Q: What is the target, and where does the binder sit?

A: It is a Flavobacterium toxin of the RelE/ParE family, from a type II toxin-antitoxin system. The binder, a nanobody, covers a helical surface mixing hydrophobic and charged side chains, along with neighboring strands. All structures here are computed, and every verdict on binding comes from prediction rather than measurement.

Q: The target sequence is: MESKIIWSIDALKQLEDIHFFILFESKSISIADKVIDKIFESTAVLKTNPEIYKLDKLKTKNDGTFRTYFVYDFQISYRINTNIIQILRVRHNSRKPKDLK

The starting nanobody is: QVQLQESGGGLVQAGGSLRLSCAASGSLFRFLPMGWYRQAPGKQRELVAAIIGARVTDYANSVKGRFTISRDNAANTVYLQMNSLKPEDTAVYYCNVEAFDPDGDGLDYWGQGTQVTVSS

Predicted structure:
């Protein structure tokens, strides 16, 4: 019934970078912690509704299991693997890649 | 590598309290999903409490309201405060890190465990 959420080490490293970014910009560890917690909490719906978000258009060979969504300016990418939801990446929505296209 | 060391177990009377600690060392990330599991004799290992992020927690129904998981992000330490202990809480308690590396040997690390014995 409910799927298990498992985080990749790459996604966890990216969360550390995001936390540092928010802390540096806001001067508040409380604000940075809340943003990180919001990102973690956003995955809860995937336990019961894994296909709620759109397919990841950038993933080659996407068999319908790779999906993505946003929390604030952060894009979360995940994979549905039977009863396991794998959080693959959390990336800041960068201006530079968009601008170069 | 991540290494985990549990402490704080022991013998306590029913109704008493214990505080378990799990010190993590090695290659650590601030927001590792960490948790406490327990295994009583003849039973399967079960989740007791987990903490992800800074303060996002999950608890087994049998311990809600009695146990509290917390972490000290500066000390790489996770705690389990166990109050109103019952003989049914008697078990070996294990600390765990639950993450994966799709290209490597996973990060599913366990401590050696600490015995908690609750006498009636």
């Amino acid at each position: 019934m409910e799927s298990k959420i498992i985080w990749s080490i790459d996604a966890l490293k990216q969360l550390e970078d995001i936390h540092f970014f928010i802390l540096f910009e806001s001067k508040s560890i409380s604000i940075a912690d809340k943003v990180i917690d919001k990102i973690f909490e956003s995955t809860a719906v995937l336990k019961t509704n894994p296909e709620i978000y759109k397919l990841d258009k950038l993933k080659t060979k996407n068999d319908g299991t790779f999906r993505t969504y946003f929390v604030y300016d952060f894009q979360i990418s995940y994979r549905i693997n039977t009863n396991i939801i794998q959080i693959l990446r959390v990336r800041h929505n960068s201006r530079k890649p968009k601008d170069l296209k | 590598q991540v290494q985990l060391q549990e402490s704080g177990g022991g013998l306590v009377q029913a109704g008493g309290s214990l505080r378990l600690s799990c010190a993590a060392s090695g290659s650590l990330f601030r927001f590792l999903p960490m948790g406490w599991y327990r295994q009583a004799p003849g039973k399967q290992r079960e989740l007791v409490a987990a903490i992800i992020g800074a303060r996002v927690t999950d608890y087994a129904n049998s311990v809600k309201g009695r146990f509290t998981i917390s972490r000290d992000n500066a000390a790489n330490t996770v705690y389990l405060q166990m109050n109103s202990l019952k003989p049914e809480d008697t078990a070996v308690y294990y600390c765990n890190v639950e993450a994966f590396d799709p290209d490597g040997d996973g990060l599913d690390y366990w401590g050696q465990g600490t015995q908690v014995t609750v006498s009636s």

Numbering runs sequentially along each chain, without an antibody scheme. Suppose serine goes in place of the binder's Ala54, in CDR2. What happens to binding?

A: Probably little change. Like alanine, serine rests against the target's Asp33 and makes a backbone hydrogen bond to Asp37. It adds another hydrogen bond to Asp37, but the binder's Arg55 loses its own and CDR1 sheds some packing, which may cancel the gain. The starting design remains the running best.

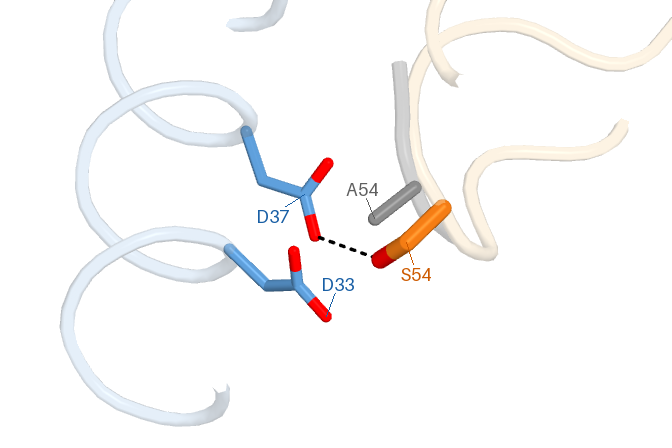
Serine in place of Ala54 near the target's Asp33 and Asp37, with the old side chain gray, the new one orange and target residues blue. Here and below, any dashes link polar atoms that lie close in one sampled model; only those that persist from model to model count as bonds in the text.

Q: What is the expected outcome of glutamine in place of Glu98, in CDR3?

A: Probably unchanged binding. Glutamate packs against the target's Lys4 and forms a salt bridge with it. Neutral glutamine makes a hydrogen bond instead, suggesting that a polar partner is enough. The mutation is not kept.

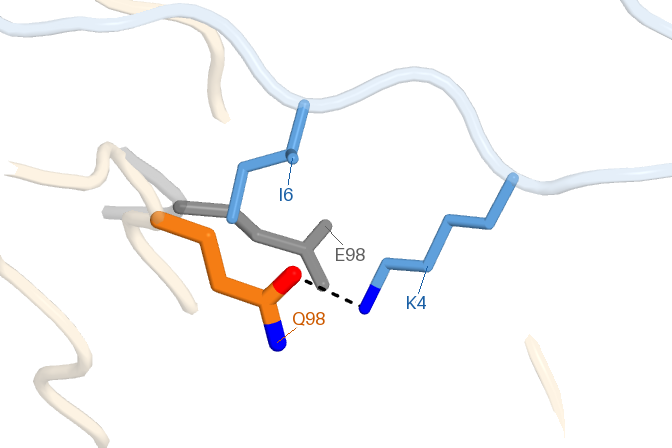
Glutamine in place of Glu98, with the target's Lys4 and Ile6.

Q: Does histidine in place of Ala54 sacrifice binding strength?

A: No, predicted strength is preserved. Histidine retains alanine's contacts and adds a hydrogen bond to the target's Asp33. Meanwhile the binder's Phe29 leaves the target's Ile9 and Lys13, and Arg55 again loses its backbone bond. This looks like an even trade, and alanine stays.

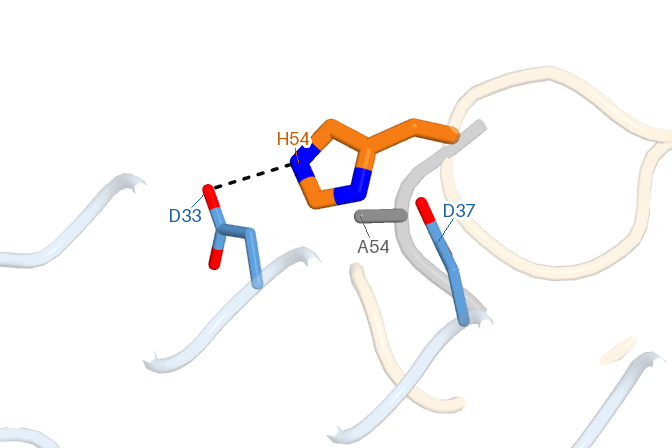
Histidine in place of Ala54, with the target's Asp33 and Asp37.

Q: Suppose CDR1 takes valine in place of Pro33. What happens?

A: Binding would probably weaken. Proline lies against the target's Leu12, whereas the valine variant has no reliable pose from which to read contacts. Proline's ring restricts the backbone, so a change in loop shape is one possible cause. Proline stays.

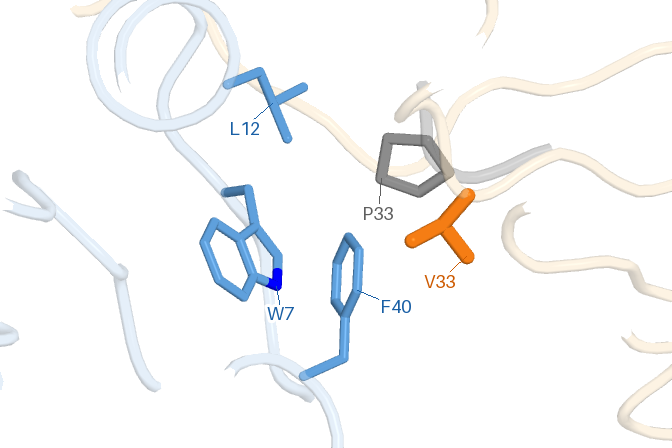
Valine in place of Pro33, with the target's Trp7, Leu12 and Phe40.

Q: What is expected from valine in place of Phe31, together with aspartate in place of Glu98?

A: Probably unchanged binding. In CDR1, Phe31 touches the target's Glu16, His19, Ile36 and Phe40. The smaller valine keeps Glu16 and Phe40 and trades the others for Leu12 and Leu15, so it still finds hydrophobic company. Aspartate preserves the salt bridge to the target's Lys4. Neither mutation is carried forward.

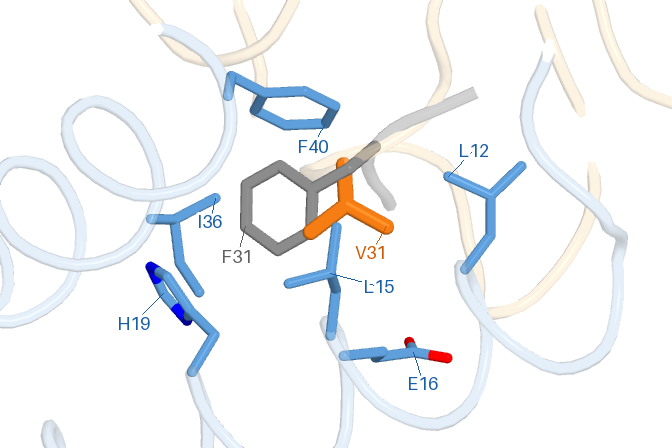
Valine in place of Phe31, with the target's Leu12, Leu15, Glu16, His19, Ile36 and Phe40.

Q: Does arginine in place of Pro33 cost binding strength?

A: No, strength is predicted to hold. Proline's contact with the target's Leu12 disappears, and arginine finds no lasting partner. Neither that contact nor the proline ring can therefore be essential, and the contacts do not explain why arginine is tolerated when valine is not. The running best is unchanged.

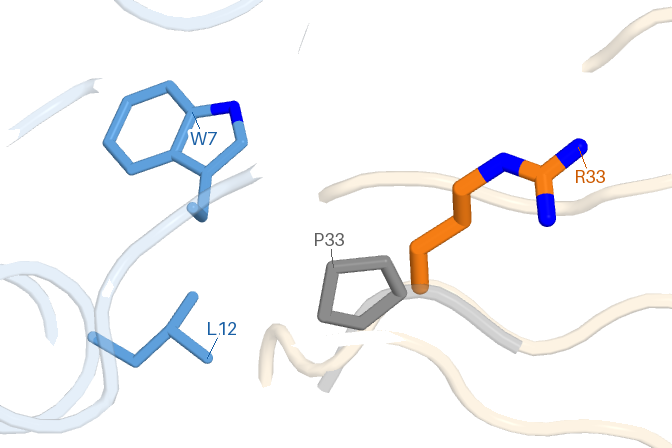
Arginine in place of Pro33, with the target's Trp7 and Leu12.

Q: Suppose aspartate goes in place of Glu98 on its own. What happens?

A: Probably little change at all. The shorter side chain gives up packing against the target's Lys4 but still makes the salt bridge. That flexible lysine seems able to accommodate different polar partners. Glutamate stays.

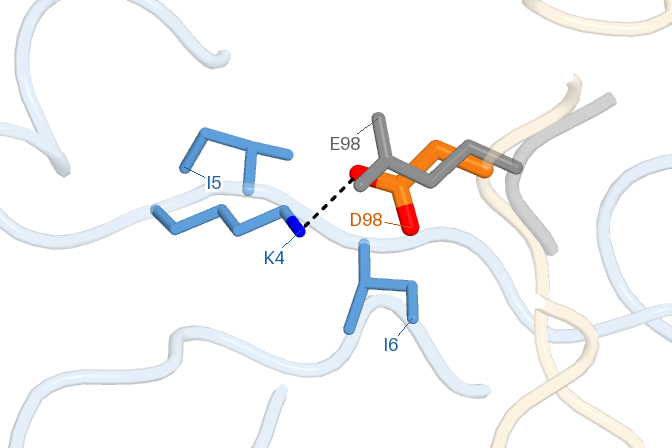
Aspartate in place of Glu98, with the target's Lys4, Ile5 and Ile6.

Q: What is the expected outcome of glutamate in place of Phe29, in CDR1?

A: Probably improved binding. Phenylalanine packs against the target's Ile9 and Lys13, and glutamate keeps both while adding Leu12. The binder's Leu32 also reaches Leu12, and its Phe100 reaches the target's Ile87. A negative charge may suit the neighborhood of Lys13, but no salt bridge appears, so a better-seated loop is just as plausible. This variant becomes the running best.

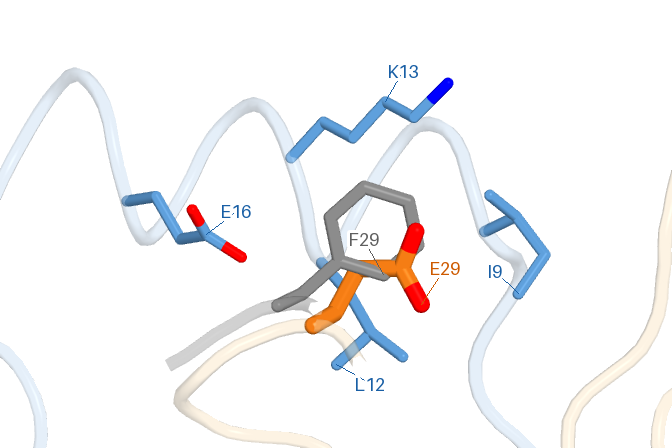
Glutamate in place of Phe29, with the target's Ile9, Leu12, Lys13 and Glu16.

Q: Does leucine in place of Phe100, in CDR3, sacrifice strength?

A: No, predicted strength improves. Phenylalanine spreads over the target's Ile6, Trp7, Ser8, Gln86, Ile87 and Leu88. Leucine touches only Ile6, Ser8 and Gln86, yet retains the backbone-to-backbone hydrogen bonds with Trp7 and Ile9. Lost contacts do not explain a gain, though a smaller hydrophobic group may let that backbone pairing settle more comfortably. Leu100 joins Glu29 in the running best.

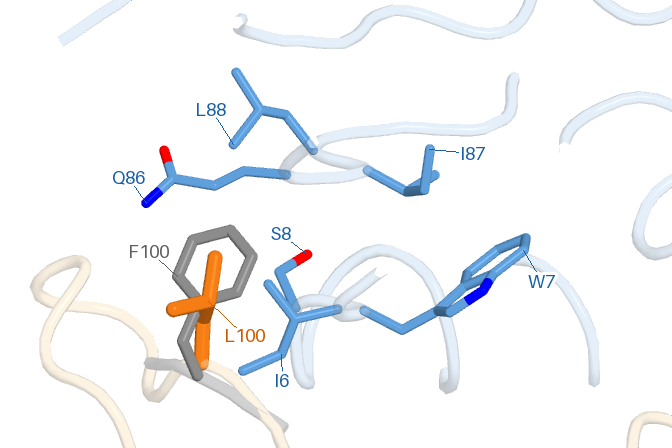
Leucine in place of Phe100, with the target's Ile6, Trp7, Ser8, Gln86, Ile87 and Leu88.

Q: Suppose CDR3 takes glutamate in place of Pro102 and tyrosine in place of Gly104. What happens?

A: Binding would likely improve. Position 102 only grazes the target's Asp10, before and after. Gly104 has no steady contact, whereas tyrosine lays its ring against the target's Ser8 and Leu88. That added packing is a plausible cause, but neither mutation is tested alone, so the credit belongs to the pair. Both enter the running best.

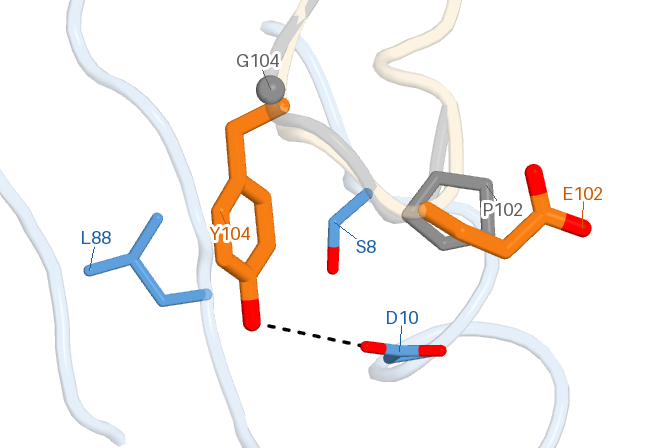
Glutamate in place of Pro102 and tyrosine in place of Gly104, with the target's Ser8, Asp10 and Leu88.

Q: What is expected from isoleucine in place of both Met34 and Ala99?

A: Probably unchanged binding. Position 34, in CDR1, makes no stable target contact either way. In CDR3, Ala99 packs against the target's Ile9, while isoleucine merely brushes Ile6, Trp7, Ile9 and Leu12. Some CDR1 packing is lost and some gained, with no apparent net benefit. Neither mutation is kept.

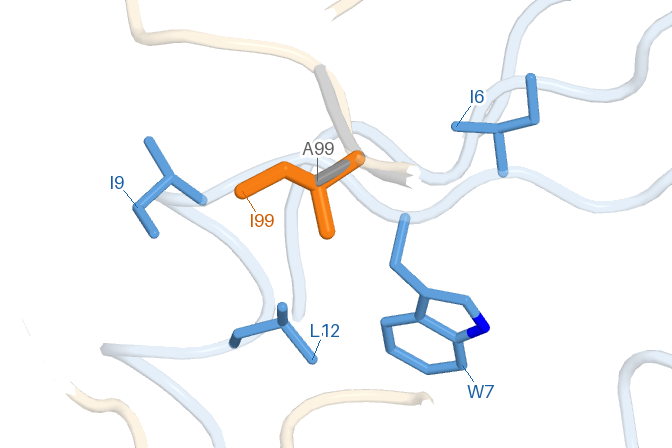
Isoleucine in place of Ala99, with the target's Ile6, Trp7, Ile9 and Leu12.

Q: Does glutamate in place of Pro33 sacrifice strength?

A: Yes, the predicted loss is large. In the running best, proline rests on the target's Phe40, and with glutamate no dependable pose emerges. A carboxylate may be costly beside that hydrophobic surface. Arginine was tolerated in the starting design and valine was not, however, so polarity alone gives no rule for this position. Proline stays.

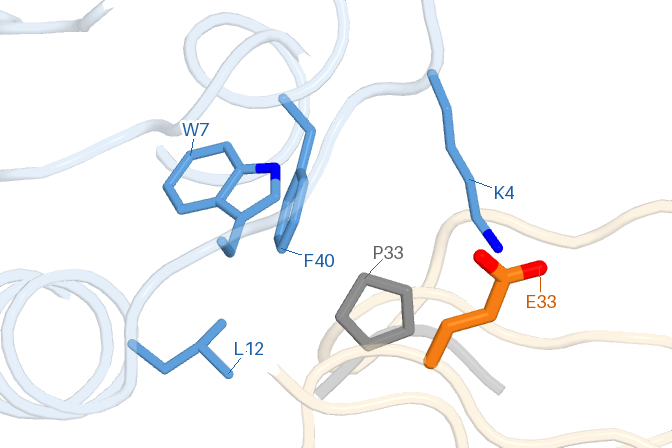
Glutamate in place of Pro33, with the target's Lys4, Trp7, Leu12 and Phe40.

Q: Suppose tyrosine goes in place of Phe31, with valine in place of Ile52 in CDR2. What happens?

A: Binding would probably weaken. Tyrosine gains hydrogen bonds to the target's His19 and Asp33 but loses phenylalanine's packing on Leu15 and Glu16. Valine, like isoleucine, touches the target's Phe40. Elsewhere, the binder's Arg30 loses its hydrogen bond to His19, and Glu29 and Leu32 give up hydrophobic contacts. The new bonds may pull CDR1 out of position, though either mutation could be responsible. Both are dropped.

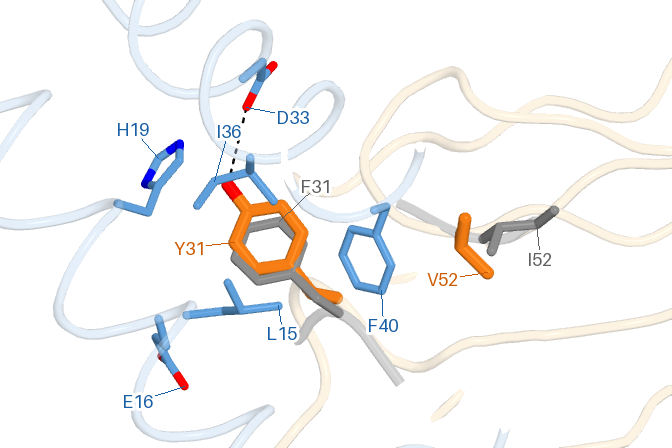
Tyrosine in place of Phe31 and valine in place of Ile52, with the target's Leu15, Glu16, His19, Asp33, Ile36 and Phe40.

Q: What is the expected outcome of phenylalanine back in place of Glu29, plus serine in place of Ala54?

A: Probably diminished binding. Glutamate lies against the target's Ile9, Leu12 and Lys13, but the restored phenylalanine holds on to none of them, and the binder's Arg30 shifts toward the target's Asp33. Serine adds a hydrogen bond to the target's Asp37 while losing alanine's packing on Asp33. The result fits the earlier preference for Glu29, but this variant cannot separate the two mutations. The running best stands.

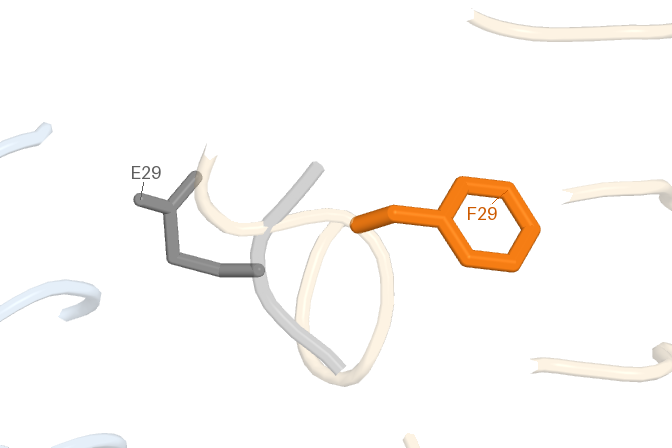
Phenylalanine in place of Glu29, with the old binder laid onto the new pose and no target residue close enough to draw.

Q: Does valine in place of Arg30, together with leucine in place of Glu98, sacrifice strength?

A: Yes, predicted strength falls sharply, and the variant has no trustworthy pose. In the running best, Arg30 packs on the target's Glu16, makes a backbone hydrogen bond to it and also bonds to His19, while Glu98 pairs with Lys4. Hydrophobic side chains cannot supply such polar partners, which may explain the loss, although their separate shares are unknown. Neither is kept.

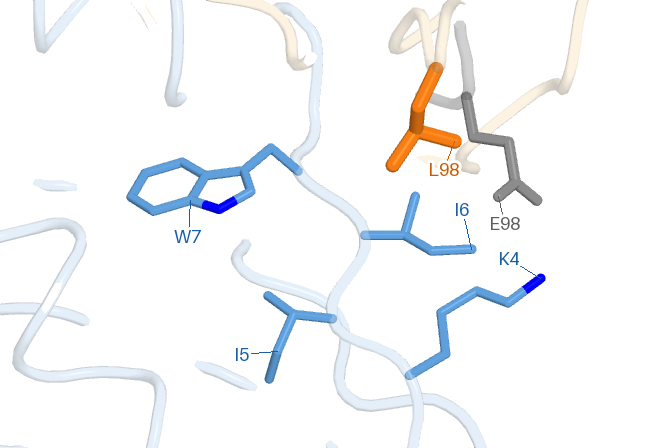
Leucine in place of Glu98, with the variant laid onto the earlier design's pose beside the target's Lys4, Ile5, Ile6 and Trp7.

Q: Suppose isoleucine goes in place of Ala99 alone. What happens?

A: Probably little change. Alanine's packing on the target's Ile9 again gives way to glancing contacts. The binder's Pro33 gains the target's Leu12 as Leu32 loses it, Phe31 leaves Leu15 and Glu16, and Glu29 comes close to the like-charged Glu16. The extra bulk seems to rearrange the interface without improving it, so alanine stays.

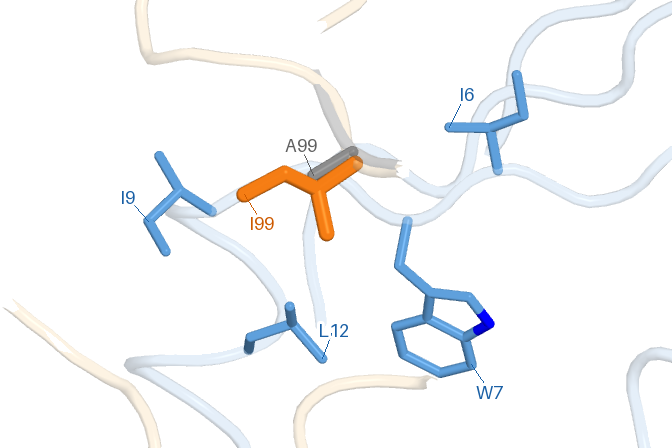
Isoleucine in place of Ala99, with the target's Ile6, Trp7, Ile9 and Leu12.

Q: What is expected from serine in place of Ala54, alone in the current running best?

A: Probably diminished binding. Serine adds its hydrogen bond to the target's Asp37 but loses alanine's packing on Asp33. In the starting design it kept that packing and was neutral, so its effect apparently depends on how the rest of the binder sits. Serine could thus also account for some or all of the loss seen alongside Phe29. Alanine stays.

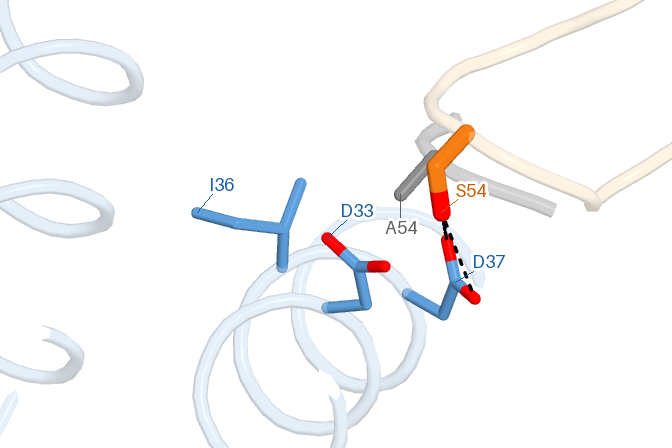
Serine in place of Ala54, with the target's Asp33, Ile36 and Asp37.

Q: Which design is best overall?

A: The one carrying Glu29, Leu100, Glu102 and Tyr104. It is predicted to bind far better than the start, with moderate confidence in the modelled interface.

Its sequence is: QVQLQESGGGLVQAGGSLRLSCAASGSLERFLPMGWYRQAPGKQRELVAAIIGARVTDYANSVKGRFTISRDNAANTVYLQMNSLKPEDTAVYYCNVEALDEDYDGLDYWGQGTQVTVSS

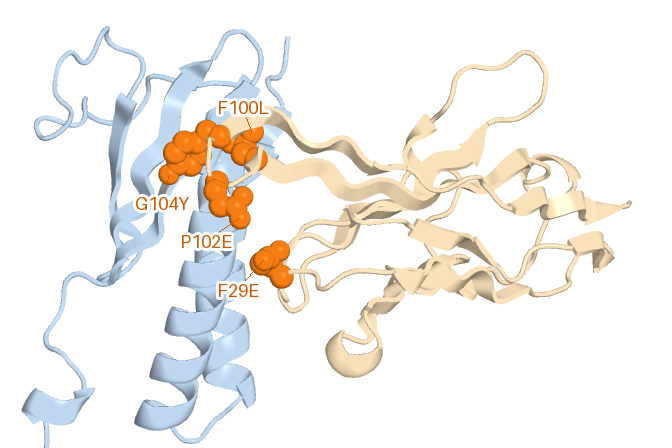
The final complex, with the target pale blue, the binder pale orange and side chains that differ from the start as orange spheres.

Q: What does this target want from a binder?

A: In CDR1, the predictions favor glutamate at 29 against the target's Ile9, Leu12 and Lys13, with Arg30 bonding to Glu16 and His19. Hydrophobic residues at binder positions 31, 32, 33 and 52 cover the patch around the target's Leu12, Leu15, Ile36 and Phe40. In CDR2, a small Ala54 with Arg55 and Val56 meets the target's Asp33, Asp37 and Glu41.

In CDR3, they favor a polar residue at 98 facing the target's Lys4, and leucine over phenylalanine at 100, where the backbone pairs with the target's Trp7 and Ile9. Tyr104, introduced together with Glu102, extends the packing to the target's Ser8 and Leu88.

They argue against valine or glutamate at 33, making both 30 and 98 hydrophobic, and combining Tyr31 with Val52. Extra hydrogen bonds that come at the expense of packing, as with Ser54 in the final design, are also best avoided.